User: The target is HypA, a bacterial hydrogenase nickel incorporation protein, and the binder is a nanobody.

Target sequence: MHETALVKNLIHKLQRVCVEEKAERVVEVSVWLGALCHMSPDHFTEHFLQEASGTCAEHARLRIEASDDIDDPNAQDVLLQSLELETNDEALP

Starting design: QLQLVESGGGLVQAGGSMRLSCAASRNIFFYDVGWHRQAPGKQRELVAKITRPRTDYADSVKGRFTISRDNTKNTVYLQMNSLKVEDTAVYYCAAFNVISERWYWGQGTQVTVSS

Predicted structure:
């Protein structure tokens, strides 16, 4: 449940950001995976590719930093660290 | 974990203005962020939020309050103008991680509007 739901939530967020920024597509997405989030980088990548298909994130580069610290306060969480977009208007702030 | 620290509260006369700040310990650009408040004996209620691509306000504060954010300082603001006694409450900064569906809350800052 959580693997698909986490990635679906990310893709929905990326699509909303694309609308807000008037972006053509997402170029790069950086995420941080907590040690207890129950998803490996490989599984996250597999789900990302599946869910991103047909969206503005379809060809985005996915960068993943995975923690192995089970005592980290965010160990059960997945965090979006950064996002790179491509727009028709480079002047958008 | 994401920590939120509010500041700027205090005592102000009705009709006055006040600006609340919320400093975040991490980049909050991708969080849905907002301000909530809780008056004595009442439930906590949403005051204002930034949910990209939109900003929303409670009807009772529209036209008087403005939420904004400064991503370079990881800070969320609430500008409160034309304050009324009924605005008296503890104001909480909130952030929501839409990926994990987790809420993060500040400790709250007291705003007291005197007549």
């Amino acid at each position: 449940m959580h693997e698909t739901a986490l990635v679906k939530n990310l893709i929905h967020k990326l699509q909303r950001v694309c609308v807000e920024e008037k972006a053509e597509r997402v170029v790069e997405v950086s995420v941080w995976l907590g040690a207890l989030c129950h998803m490996s980088p490989d599984h996250f990548t597999e789900h990302f590719l599946q869910e991103a298909s047909g969206t503005c994130a379809e060809h985005a580069r996915l960068r993943i930093e995975a923690s192995d610290d089970i005592d980290d306060p965010n160990a059960q969480d997945v965090l979006l660290q950064s996002l790179e977009l491509e727009t028709n208007d480079e002047a958008l702030p | 974990q994401l920590q939120l620290v509010e500041s700027g509260g205090g005592l102000v006369q009705a009709g006055g203005s006040m600006r609340l700040s919320c400093a975040a310990s991490r980049n909050i650009f991708f969080y849905d962020v907002g301000w909530h408040r809780q008056a004595p004996g009442k439930q906590r209620e949403l005051v204002a939020k930034i949910t990209r691509p939109r900003t929303d306000y409670a009807d009772s504060v529209k036209g008087r309050f403005t939420i904004s954010r400064d991503n370079t300082k990881n800070t969320v603001y609430l500008q409160m103008n034309s304050l009324k006694v009924e605005d008296t409450a503890v104001y909480y900064c909130a952030a929501f991680n839409v990926i994990s569906e987790r809420w993060y809350w500040g400790q709250g800052t007291q705003v007291t509007v005197s007549s």

How does this design sit on the target?

Reply: With residues numbered sequentially along each chain, the binder's CDR3 sets Ile99 against target Leu6, Leu10, Val78 and Leu80, where a helix meets a strand. Binder Asn97, Ser100, Arg102 and Tyr104 gather around target Asp77. In CDR1, Phe30 lies on the strand and Asp32 pairs with target Lys13, while CDR2 faces target Glu20 and Glu21.

These structures and all effects on binding are computed by a structure prediction model, with none measured in a laboratory. Each mutant is compared with the parent sequence, meaning the best design so far.

User: What happens with binder Glu101 to Arg?

Reply: Glu101, in CDR3, only grazes target Asn9. The edit gives a predicted loss, and the model cannot place the mutant with confidence. Reversing the charge may be unfavorable here, though so faint an original contact explains little.

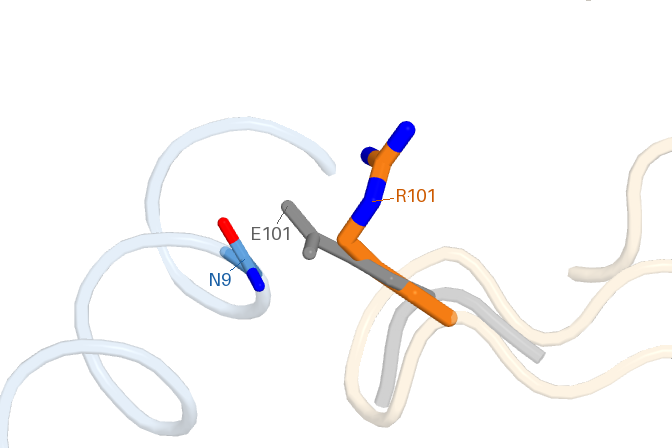
Binder Glu101 to Arg beside target Asn9, with the old side chain in gray, the new one in orange and target residues in blue. Throughout, dashed lines are the polar contacts of just the one model drawn; a bond that most other predictions lack is treated as absent in the text.

User: And binder Ile99 to Gln?

Reply: Ile99 rests on target Leu6, Leu10, Val78 and Leu80, and its backbone hydrogen-bonds to target Asn9. Computed binding goes down sharply, and no reliable pose emerges. A polar amide is probably a poor match for this hydrophobic patch.

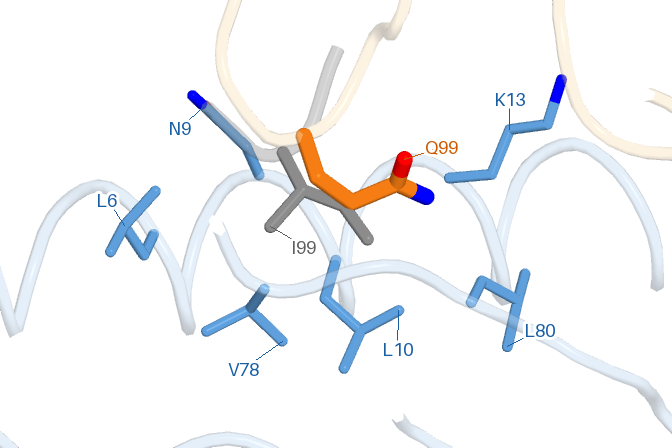
Binder Ile99 to Gln among target Leu6, Asn9, Leu10, Lys13, Val78 and Leu80.

User: What about Ile99 to Glu?

Reply: The edit replaces the same hydrophobic contacts, and the mutant is far less likely to bind, by the model. Its placement is uncertain. Burying a charge among leucines and valine would presumably strip away its water with little in return.

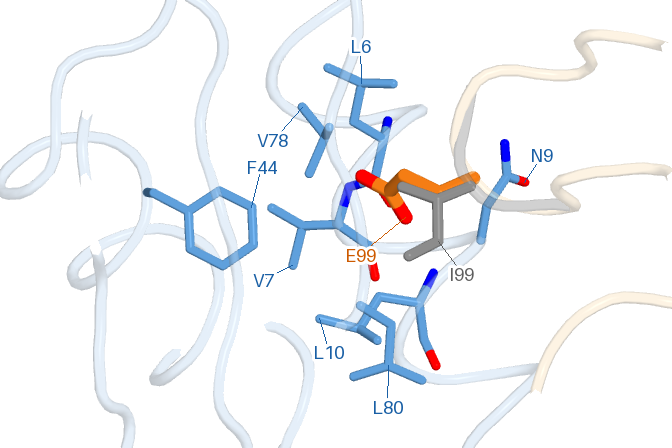
Binder Ile99 to Glu, laid onto the parent's pose, with target Leu6, Val7, Asn9, Leu10, Phe44, Val78 and Leu80.

User: How does binder Val98 to Tyr fare?

Reply: This CDR3 valine leans on target Lys13 and bonds to target Asn9 through its backbone. The mutant is a poorer predicted binder, without a dependable pose. The ring may be too bulky where the loop runs close to the helix.

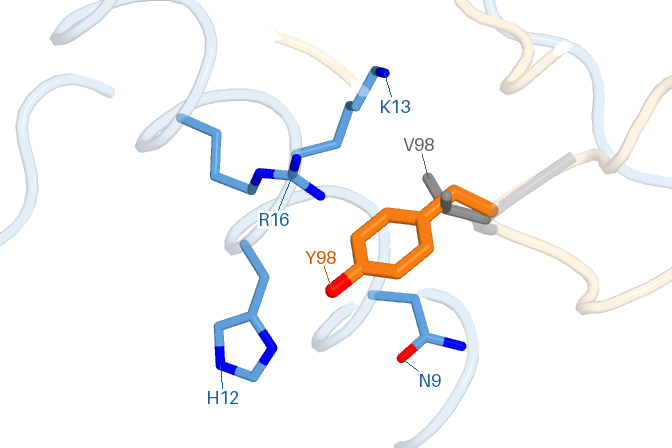
Binder Val98 to Tyr near target Asn9, His12, Lys13 and Arg16.

User: What does binder Ile99 to Trp do?

Reply: Isoleucine fills the hydrophobic patch between the target's helix and strand. Tryptophan brings a large predicted loss and leaves the pose unresolved. Taken with Gln and Glu, this suggests that the site selects for size and shape as well as hydrophobicity.

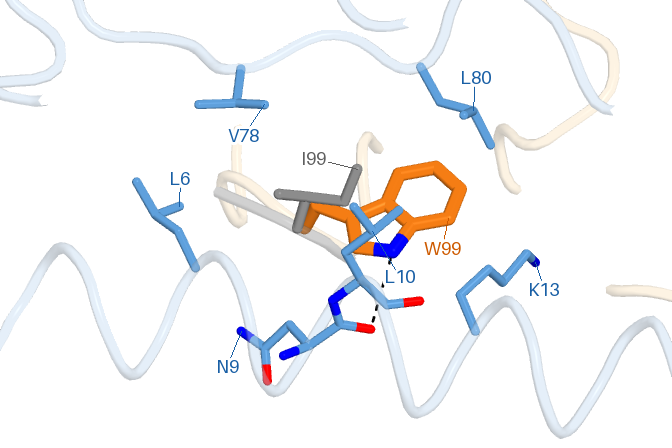
Binder Ile99 to Trp among target Leu6, Asn9, Leu10, Lys13, Val78 and Leu80.

User: And binder Asn97 to Tyr?

Reply: Asn97, in CDR3, hydrogen-bonds to target Asp77 and the backbone of target Val78. The edit is expected to reduce affinity greatly. No trustworthy pose results, but a long aromatic side chain seems unlikely to reproduce both bonds of a compact amide.

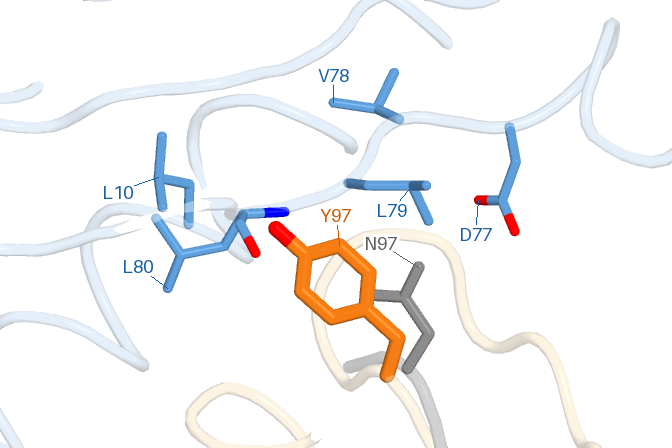
Binder Asn97 to Tyr, laid onto the parent's pose, with target Leu10, Asp77, Val78, Leu79 and Leu80.

User: What about binder Phe30 to Ile, in CDR1?

Reply: Phe30 covers target Leu80, Ser82 and Leu83, and its backbone bonds to target Lys13. Computed binding goes down, and the model is unsure where the mutant sits. Isoleucine probably cannot span as much of the strand as the flat ring does.

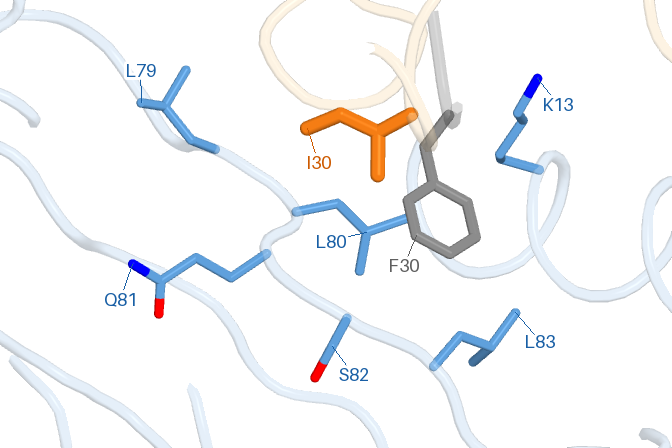
Binder Phe30 to Ile, laid onto the parent's pose, with target Lys13 and Leu79 through Leu83.

User: How about binder Arg52 to Asn, in CDR2?

Reply: Arg52 lies against target Glu20 and forms salt bridges with it and target Glu21. Predicted binding is about unchanged, so the edit is not kept. Asn52 still touches Glu20 and hydrogen-bonds to it, which may make up for the missing salt bridges.

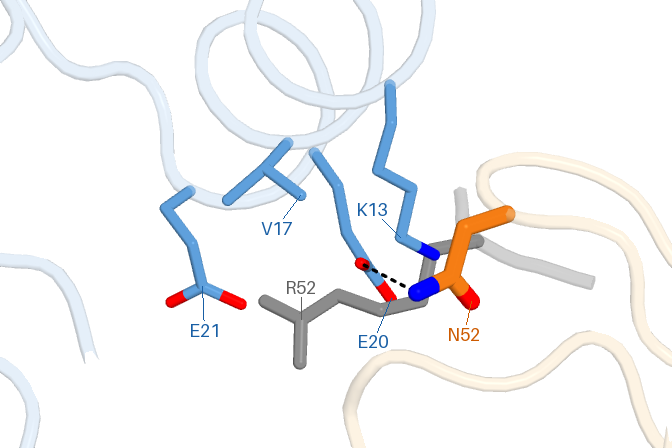
Binder Arg52 to Asn near target Lys13, Val17, Glu20 and Glu21.

User: What follows from binder Ser100 to Arg?

Reply: Ser100, in CDR3, donates a hydrogen bond to target Asp77. The mutant is a far poorer predicted binder and has no settled pose. Although arginine could pair with aspartate in principle, there may be room here for only a small side chain.

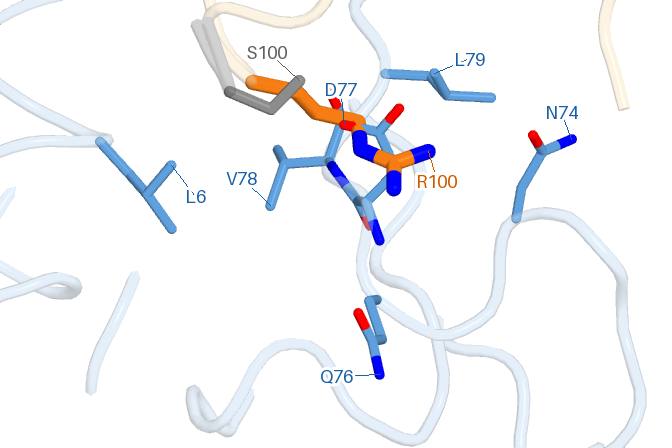
Binder Ser100 to Arg, laid onto the parent's pose, with target Leu6, Asn74 and Gln76 through Leu79.

User: And binder Glu101 to His?

Reply: The glutamate makes just its glancing contact with target Asn9. With histidine, the design is less likely to bind, by the model, and its position is unclear. Since both replacements remove a negative charge, the acid may contribute more than its contacts reveal.

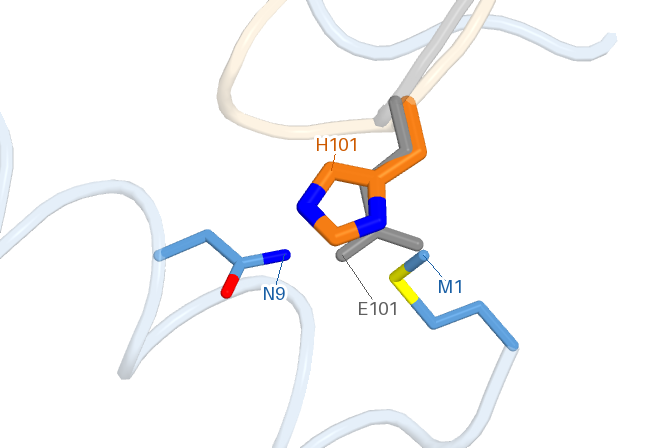
Binder Glu101 to His beside target Met1 and Asn9.

User: What does binder Pro53 to Ala do?

Reply: Pro53, in CDR2, rests against target Glu20. Computed binding holds roughly level, and the parent sequence stays. Ala53 keeps that contact, while binder Arg52 gains one with target Val17 and binder Asp32 loses its salt bridge to target Lys13. The proline ring itself appears dispensable.

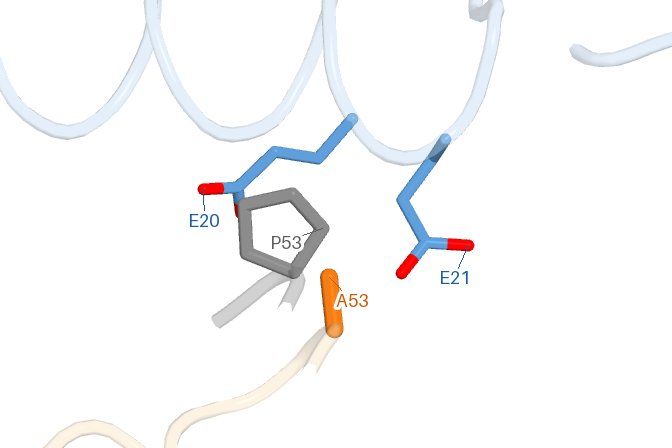
Binder Pro53 to Ala near target Glu20 and Glu21, with the old binder laid onto the new pose.

User: What about binder Val98 to Trp?

Reply: Valine sits against target Lys13, with its backbone bonded to target Asn9. The result is a predicted loss, with no convincing placement. As with tyrosine, a large ring probably crowds the helix.

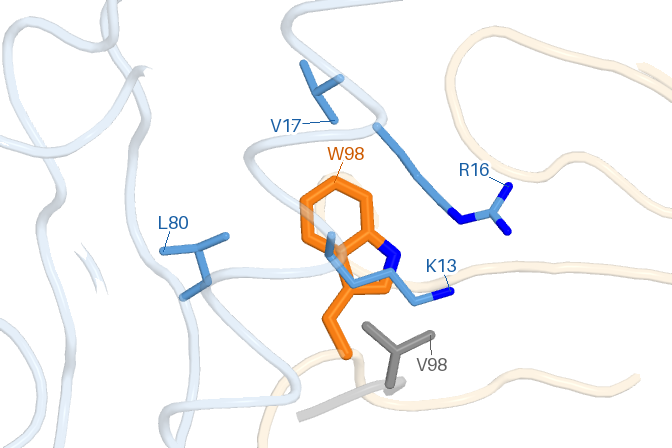
Binder Val98 to Trp near target Lys13, Arg16, Val17 and Leu80.

User: And binder Pro53 to Arg?

Reply: The proline touches only target Glu20. This edit gives a predicted gain and enters the parent sequence. Arg53 keeps the contact and adds a salt bridge to target Glu21. Binder Arg52 now packs against target Val17 and Glu21, binder Gln1 forms a backbone-to-backbone hydrogen bond with target Pro73, and binder Asp32 loses its bridge to target Lys13. Alanine makes no clear difference here, so the benefit plausibly comes from positive charge facing the acidic pair.

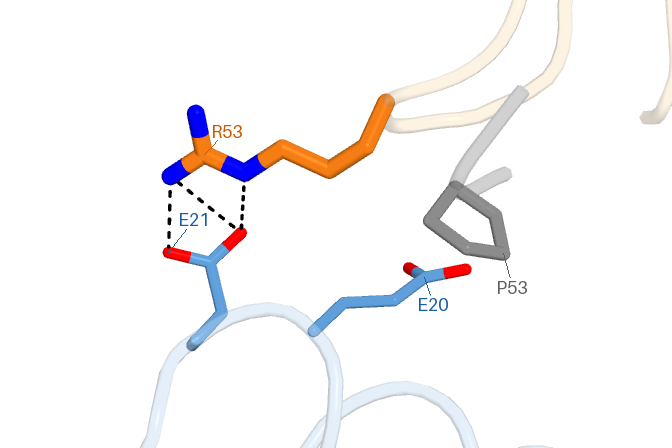
Binder Pro53 to Arg near target Glu20 and Glu21, with the old binder laid onto the new pose.

User: How does binder Ser100 to Gln fare?

Reply: The serine hydroxyl bonds to target Asp77. Glutamine is expected to reduce affinity, and its contacts cannot be read with confidence. Like arginine, it can donate hydrogen bonds, so excess length is the likelier problem.

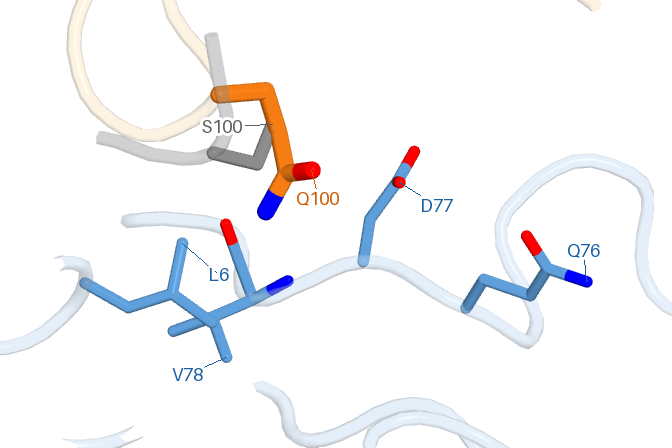
Binder Ser100 to Gln near target Leu6, Gln76, Asp77 and Val78.

User: What happens with binder Tyr31 to Phe?

Reply: Tyr31, in CDR1, scarcely reaches target Leu79. Computed binding goes up, and the edit is carried forward with Arg53. Phe31 now packs against Leu79, perhaps because a ring without the hydroxyl settles more easily onto a nonpolar side chain.

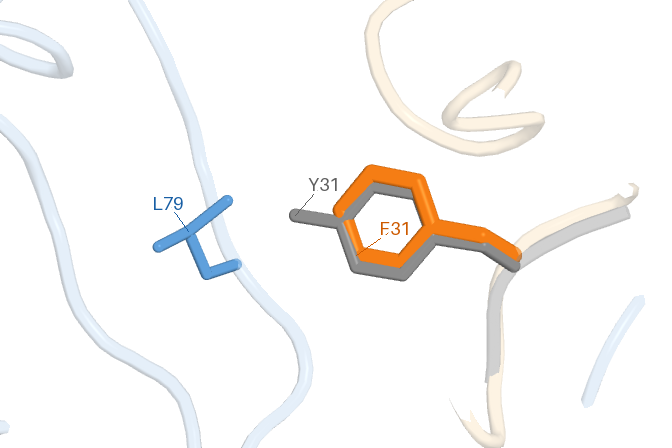
Binder Tyr31 to Phe beside target Leu79.

User: And binder Thr51 to Glu?

Reply: Thr51, in CDR2, has no consistent contact with the target. The mutant is a better predicted binder and becomes the parent sequence. Glu51 forms a salt bridge with target Arg16, so its extra reach and negative charge probably recruit a partner that threonine misses.

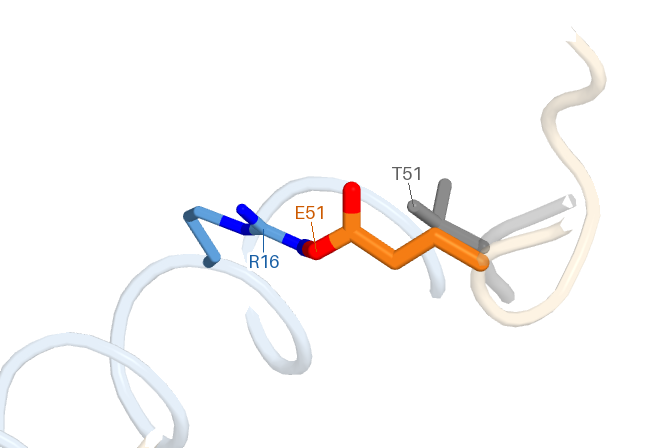
Binder Thr51 to Glu beside target Arg16.

User: What about binder Tyr104 to Asn?

Reply: Tyr104, in CDR3, hydrogen-bonds to target Asp77. Predicted binding stays much the same, and the parent sequence keeps tyrosine. Asn104 makes no lasting target contact, while binder Ile99 picks up packing on target Val78. The lost bond may matter little because Asp77 has other partners.

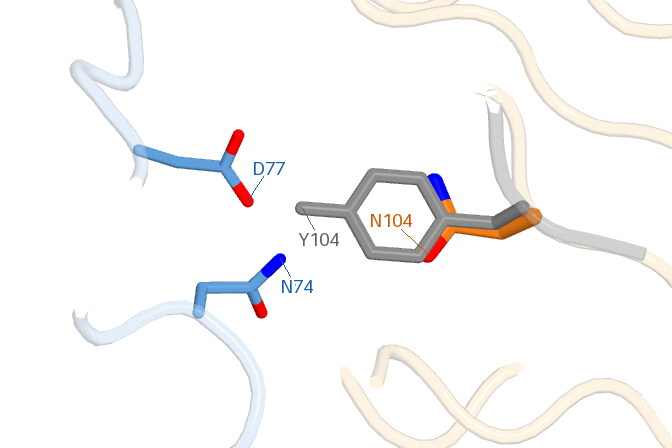
Binder Tyr104 to Asn near target Asn74 and Asp77.

User: What does binder Asn97 to Asp do?

Reply: The asparagine bonds to target Asp77 and the backbone of target Val78. The predicted loss is large. Asp97 makes neither bond and merely brushes target Val78 and Leu79. Binder Ser100 gains packing on Asp77 and binder Arg102 a salt bridge with it, but binder Gln1 loses its bond to target Pro73, and binder Ile99 and Glu101 lose their packing on target Leu6 and Met1, respectively. Since the size hardly changes, the likely cause is trading a hydrogen-bond donor for a negative charge beside another acid.

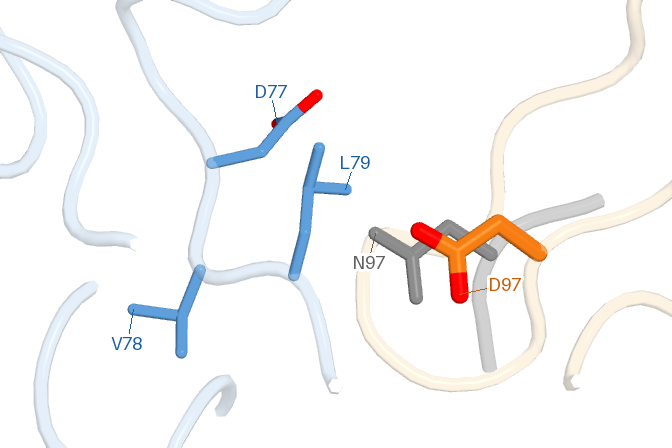
Binder Asn97 to Asp near target Asp77, Val78 and Leu79.

User: And binder Phe30 to Ile, on the current parent sequence?

Reply: Here Phe30 lies across target Lys13, Leu80, Gln81, Ser82 and Leu83. Computed binding goes down steeply. Ile30 retains only Leu80, and binder Gln1 loses its backbone bond to target Pro73. This supports the earlier inference that the ring's breadth matters.

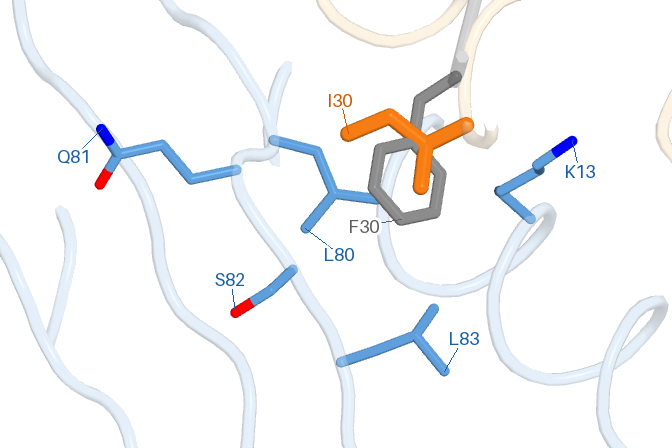
Binder Phe30 to Ile near target Lys13, Leu80, Gln81, Ser82 and Leu83.

User: Which design ranks highest overall?

Reply: The one carrying Tyr31 to Phe, Thr51 to Glu and Pro53 to Arg. It is a far better predicted binder than the start, although the modelled interface is only moderately confident.

Its sequence: QLQLVESGGGLVQAGGSMRLSCAASRNIFFFDVGWHRQAPGKQRELVAKIERRRTDYADSVKGRFTISRDNTKNTVYLQMNSLKVEDTAVYYCAAFNVISERWYWGQGTQVTVSS

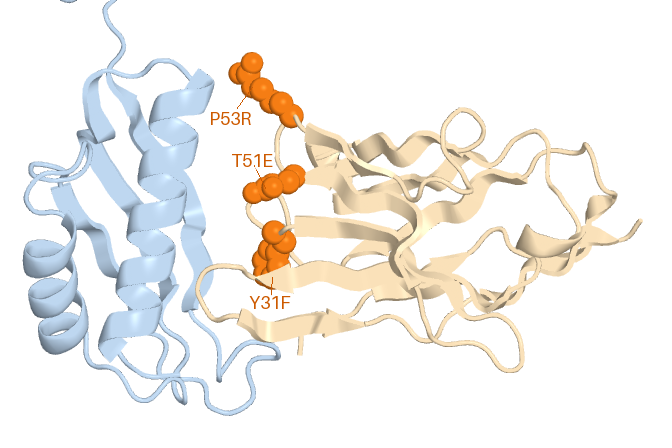
The whole final complex, with the target in pale blue, the binder in pale orange and the side chains that differ from the start as orange spheres.

User: So what does this target want from a binder?

Reply: The predictions favor two hydrophobic anchors on the binder: isoleucine at 99 for the patch around target Leu6, Leu10 and Leu80, and a broad phenylalanine ring at 30 across the strand. Next to target Asp77 they favor compact hydrogen-bond donors, binder Asn97 and Ser100.

Around that core, they favor binder Phe31 against target Leu79, and charges that complement the helix, with binder Glu51 facing target Arg16 and binder Arg53 facing target Glu21. Binder positions 52 and 104 appear more forgiving, as each tolerates asparagine.

By the model, a binder should avoid polar, charged or oversized residues at 99, isoleucine at 30, an acid or a bulky ring at 97, large aromatics at 98, long side chains at 100, and arginine or histidine in place of Glu101.